Interviewer: What is the target?

Designer: It is the 4-vinyl reductase 4VR from Methanocaldococcus, possibly just one domain of it.

Interviewer: And the site?

Designer: A patch of helices, strands and loops where acidic side chains surround valines, tyrosines and an isoleucine. All structures and binding changes here are computed, not measured.

Interviewer: The target sequence is: MKLILTAETAKQLSKTEESKEIPDDEKLIKKSIELLLKGESKKKVPVEFFKVMVYIAIKKMLEYGNAITFYEIGYEFGKHLDIKDLNDLKEFFEKANLGELEVVSEDPLILKVNNCTLCSNLEFDEPICYLDAGILAGALENILNSVVVVDEFECMATGGDACYFKVEVVKD

The starting minibinder, 75 residues long, is: SDEERRELIEYLRNADVEAVVDEAERLGVDPDYARRVLEEAKDYEREDATPEVIANFLQFRNLLERRARRAARRQ

This is the structural model for those sequences.
Amino acid sequence: MKLILTAETAKQLSKTEESKEIPDDEKLIKKSIELLLKGESKKKVPVEFFKVMVYIAIKKMLEYGNAITFYEIGYEFGKHLDIKDLNDLKEFFEKANLGELEVVSEDPLILKVNNCTLCSNLEFDEPICYLDAGILAGALENILNSVVVVDEFECMATGGDACYFKVEVVKD
Amino acid sequence: SDEERRELIEYLRNADVEAVVDEAERLGVDPDYARRVLEEAKDYEREDATPEVIANFLQFRNLLERRARRAARRQ
């Protein structure tokens, strides 16, 4: 999978190791996501097992203070989705069973996820949907052609009726 | 706003790294992450941060503010 970096291209890029930002890892990540999403298996996993794993992951996330890592995981996933507009994003959330995505406001841009699968029936004293925030950030970057920062300010895990995300567009 | 973002960058560039890292750790934010953000802000030579760099600073601010709000509720 290093065909994108042909001998000619690699020759132009390989002269300084400090500035050699070859995206081999990112290319492998993109290809892996594409293969998993195109998988033909109808195998299902018990949602309760998945939610226990999510609960434990969130507990560890809060213990170690590494919420940014979970946001980055979601961002990597979202930016590699083939999503062109908000309708595609809504369809993705529904098909992936992440919840029902709605636009609450366009300025400021506020999104809402109803029946959030990852956080429903969990109890925390702060918003915890860093994976969803990251997925939204990565996908919205493609939709808006701009870097964005997504911040969850209300969460079902804290007793909210849904998960609410504020989107801040960083001007390019 | 662009003014708010510039103020954030200025704050991070001039911050006492150890003091902010210690506060981040007290709030339950990974001190290594906090240190990397602050060092990026101090190493940035240009006033025109790229959107990706600005996003890193905004994410750090948002996380600290959330953790501070939680800390205030718990006493």

How do they meet?

Designer: Mainly through the binder's fourth helix. Its P51, I54 and L58 lie against target V147, V170 and V149, while arginines pair with the target's acids. This design is the incumbent until a mutant outranks it.

Interviewer: What do the binder swaps L58→F/R67→K do?

Designer: They are predicted to be harmless, with no real gain, so the incumbent stays. F58 keeps leucine's contact with target V149 but loses E168. Lysine, positive like arginine, preserves the salt bridge to target E126.

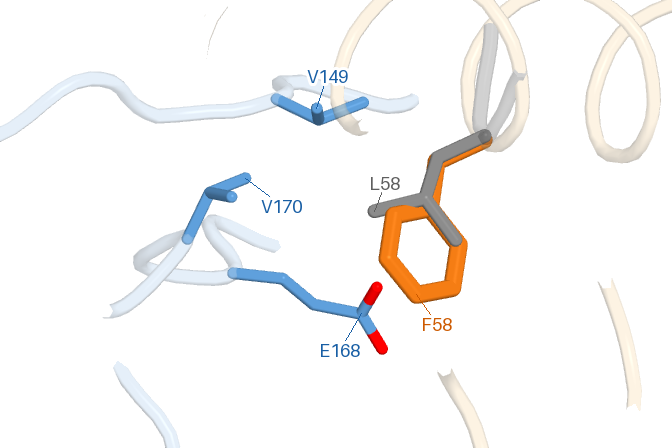
L58→F beside target V149, E168 and V170, with the old side chain gray, the new one orange and target residues blue. Here and below, any dashes link polar atoms that lie close in one sampled model; the text counts only contacts that most of the models share.

Interviewer: And P51→L/L58→Y?

Designer: That mutant ranks far lower. Both original residues rest on target valines, and larger replacements may crowd them, but the model cannot place the binder reliably.

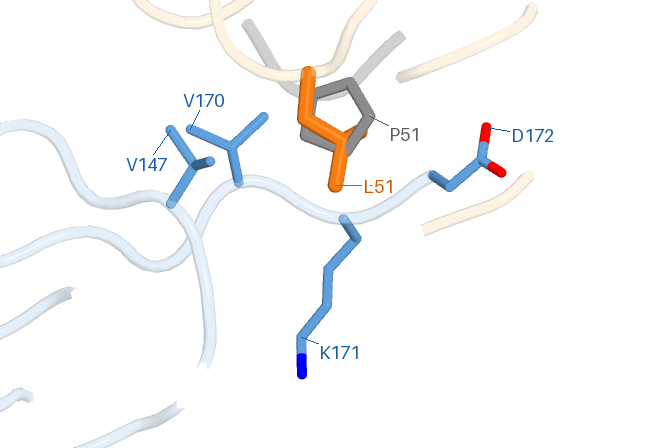
P51→L with target V147, V170, K171 and D172.

Interviewer: How about G28→E/L58→T?

Designer: It is inferior by the score. Binder loop position 28 only grazes the target either way. T58 still meets target V149, but a shorter, more polar side chain probably covers it less well. Salt bridges from binder R61 to target E168 and binder R70 to target D125 also disappear.

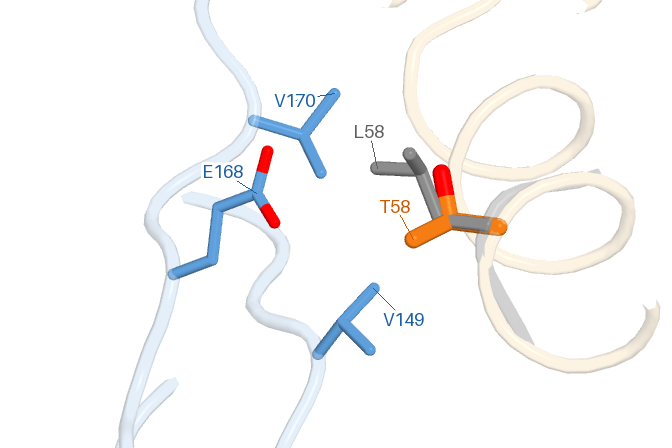
L58→T with target V149, E168 and V170.

Interviewer: What comes of R67→K/R73→K?

Designer: The pair is predicted to stabilize the complex and becomes the incumbent. K67 holds the bridge to target E126 and also lies against it, while K73 gives up arginine's hydrogen bond to the target D125 backbone. These contacts don't clearly explain the gain, and neither swap is tested alone.

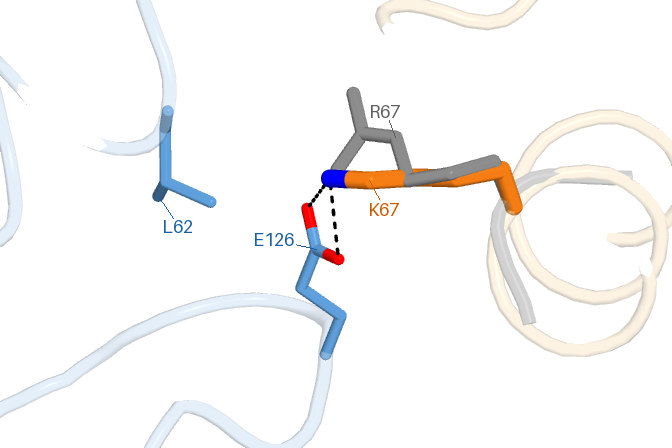
R67→K with target L62 and E126.

Interviewer: With those lysines in place, L58→R/R61→N?

Designer: It ranks much lower. R58 hardly reaches target V149, which leucine covered, and neutral N61 cannot form the salt bridge to target E168. Binder R5 loses that partner too. Giving up both nonpolar packing and charge pairing is a plausible cause.

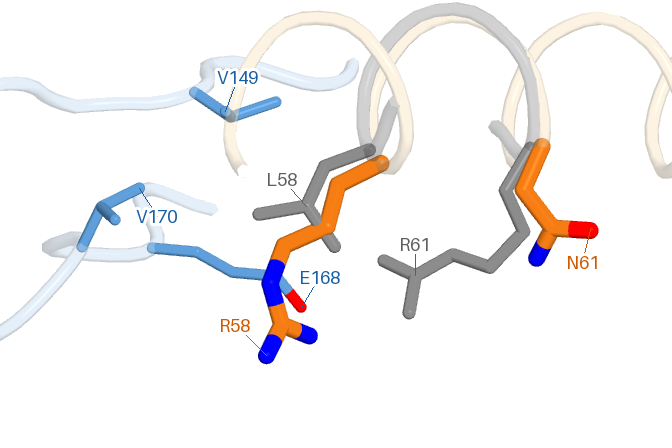
L58→R/R61→N with target V149, E168 and V170.

Interviewer: Where does Y33→F/N62→R land?

Designer: Far below the incumbent by the score. Y33, in the binder's third helix, leans on target I68, and N62 sits by target D151. Arginine might seem to suit an acidic neighbor, yet no trustworthy arrangement emerges, leaving the cause open.

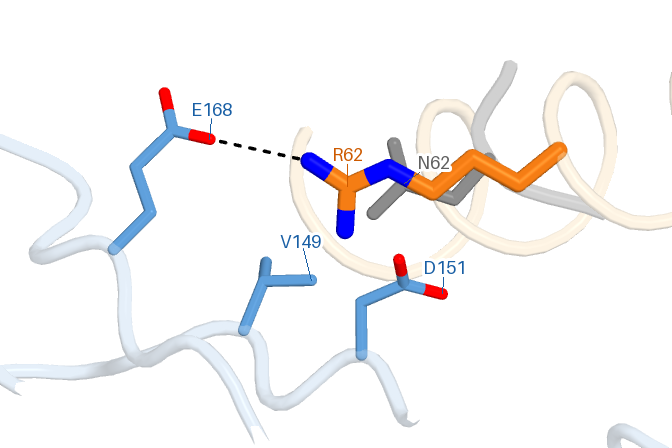
N62→R with target V149, D151 and E168.

Interviewer: And R5→A/R74→P?

Designer: The prediction is harmless, about level, and the incumbent remains. Binder R5, in the first helix, loses its bridge to target E168 and its backbone hydrogen bonds to target V169 and V170. Position 74 loses its bridge to target D125. These links near the binder's ends appear dispensable, perhaps because water competes for them.

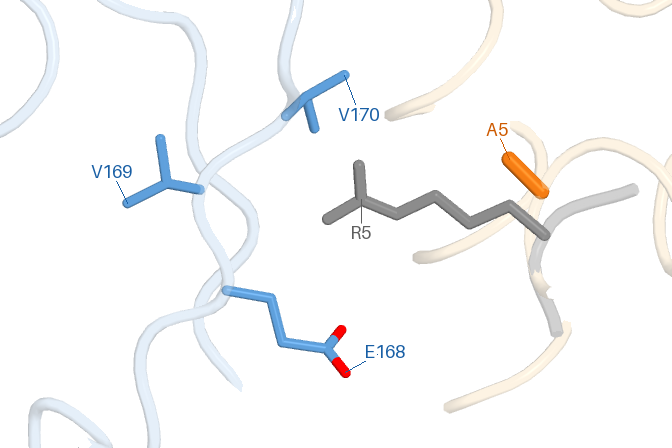
R5→A with target E168, V169 and V170.

Interviewer: What about P51→Q/R70→E?

Designer: They are predicted to be very harmful, and the binder's placement becomes uncertain. Glutamine would bring a polar group to target V147 and V170. Glutamate would face target D125 and E126, turning arginine's attraction into repulsion. Either could be responsible.

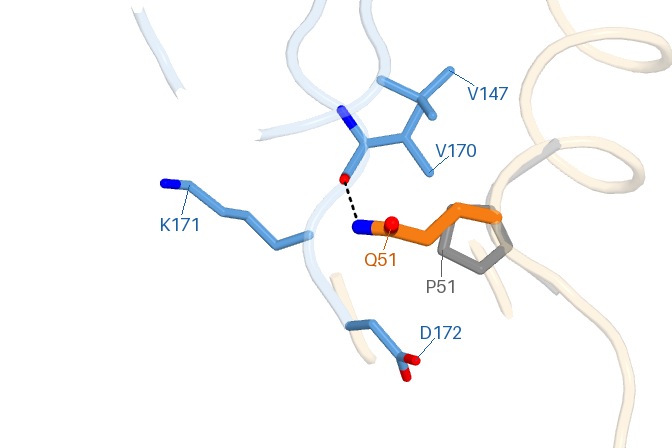
P51→Q with target V147, V170, K171 and D172.

Interviewer: How does R61→K/L63→G fare?

Designer: It is predicted to destabilize the complex severely. K61 keeps the charge but not the bridge to target E168. Glycine removes the leucine resting on target Y130, and binder R66 stops packing on that ring too. Glycine also tends to loosen helices, which may add to the cost.

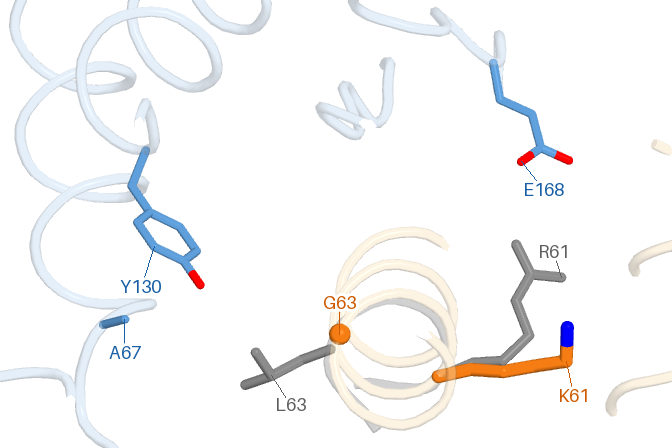
R61→K/L63→G with target A67, Y130 and E168.

Interviewer: Then P51→M/A55→V?

Designer: This mutant is greatly inferior by the score, with no dependable binding arrangement. Binder P51 and A55 lie a helical turn apart over the target's valines, the alanine only brushing them. Both replacements are nonpolar, so excess bulk is a reasonable guess.

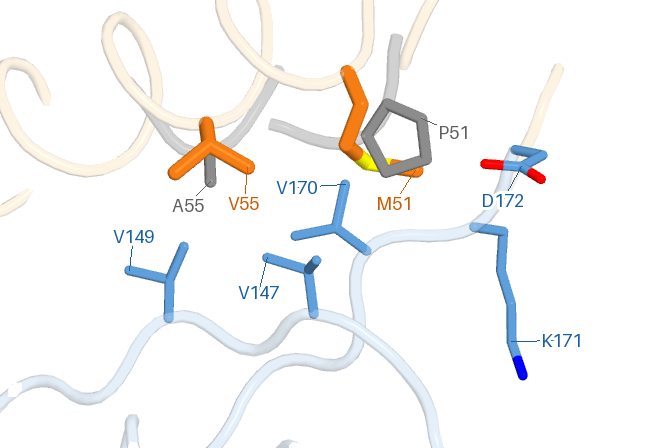
P51→M/A55→V with target V147, V149, V170, K171 and D172.

Interviewer: And D32→A/R61→M?

Designer: It ranks lower. Binder position 32 has no lasting target contact before or after, and uncharged M61 drops the bridge to target E168. A new bridge from binder R36 to target E72 apparently doesn't compensate, although an indirect effect of A32 remains possible.

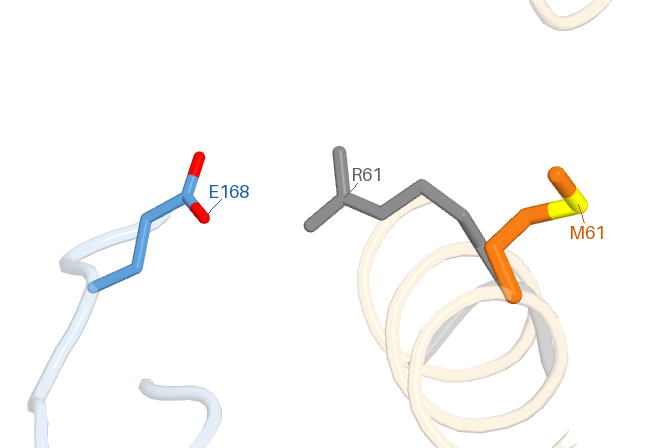
R61→M with target E168.

Interviewer: What happens with R5→E/Q59→W?

Designer: The combination is predicted to be helpful and takes over as incumbent. Binder Q59 touched target I68, Y71 and V149, with a hydrogen bond to Y71. Tryptophan loses that bond but keeps the packing and extends it to target A67 and Y130, a nonpolar setting suited to its broad ring. E5 merely grazes target V170, and binder R61 loses its bridge to target E168. Better burial could explain the gain, but the swaps aren't separated.

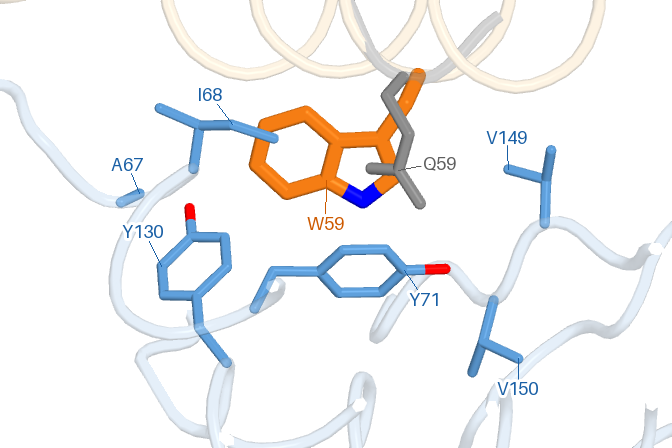
Q59→W with target A67, I68, Y71, Y130, V149 and V150.

Interviewer: Building on that, N62→L/L63→V?

Designer: The pair is predicted to be strongly harmful, and the model no longer settles on a position. L62 would put a greasy group near target D151, while the shorter, branched V63 might not reach target Y130 as leucine does. Both explanations are tentative.

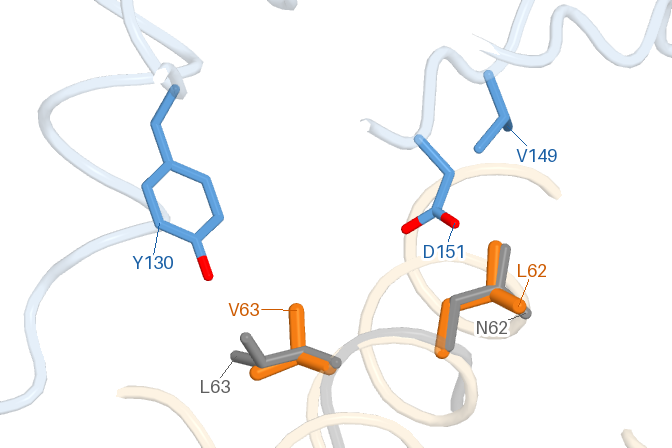
N62→L/L63→V, laid onto the earlier design's pose, with target Y130, V149 and D151.

Interviewer: What of P51→L/L58→K?

Designer: It ranks below the incumbent. L51 reaches beyond proline's partner, target V147, to V170, K171 and D172. K58 stays on target V149 and bridges to E168. The added contacts don't explain the drop. Possibly proline's rigidity helps start the helix, or a charge beside the valine is costly.

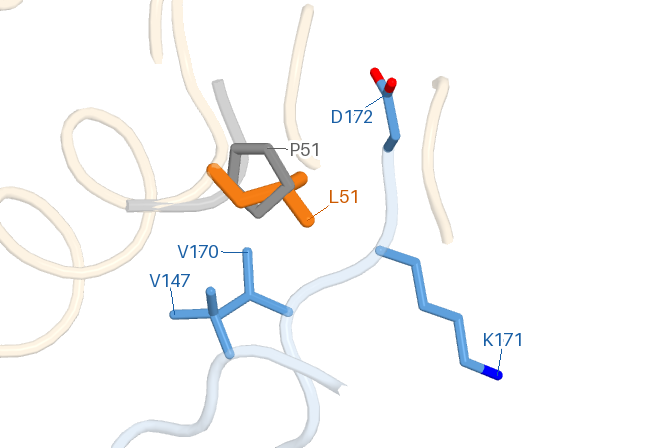
P51→L with target V147, V170, K171 and D172.

Interviewer: And E4→V/V29→M?

Designer: By the score, it is inferior. V4 removes a binder charge that sat unfavorably near target E168. Binder loop residue 29, which only skimmed target G65, now rests on target I68. The binder shifts, and its R61 regains the bridge to target E168. These look like gains, so the contacts leave the result unexplained.

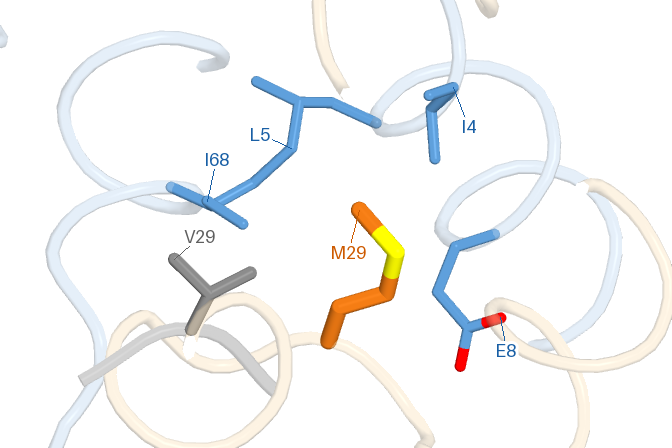
V29→M, with the old binder laid onto the new pose, beside target I4, L5, E8 and I68.

Interviewer: Which design is best overall?

Designer: The one carrying R5→E/Q59→W/R67→K/R73→K. It ranks far higher than the start, with a confidently predicted interface.

Its sequence is: SDEEERELIEYLRNADVEAVVDEAERLGVDPDYARRVLEEAKDYEREDATPEVIANFLWFRNLLERKARRAAKRQ

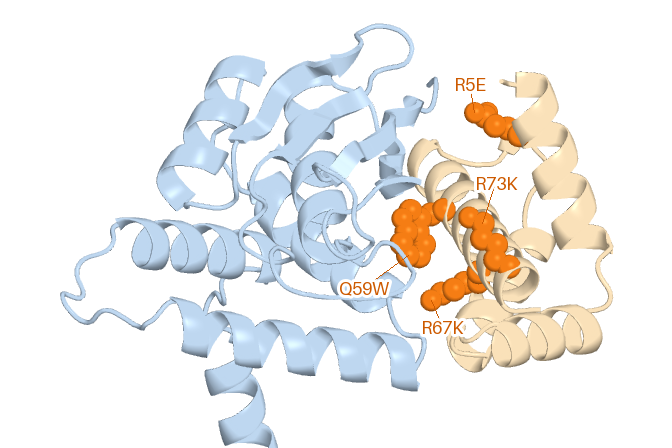
The final complex, target pale blue and binder pale orange, with side chains that differ from the start as orange spheres.

Interviewer: What does this target want from a binder?

Designer: The predictions favor a helix with a nonpolar face and positive charges farther along, though paired swaps make each position's role an inference. On the binder, that means compact P51 and A55 by target V147, I54 on target V170, and leucine or phenylalanine at 58 on target V149. Tryptophan at 59 fits among target A67, I68, Y71, Y130 and V149, with binder L63 and Y33 alongside. Binder R66, K67 and R70 match the target's D151, E126 and D125.

The predictions argue against enlarging binder position 51, putting polar residues at 58, shrinking 63 or reversing the charge at 70. Keeping N62 and R61 looks prudent, although the best design lacks R61's salt bridge. The outlying bridges from binder positions 5 and 74 seem optional, and extra contacts alone do not ensure better predicted binding.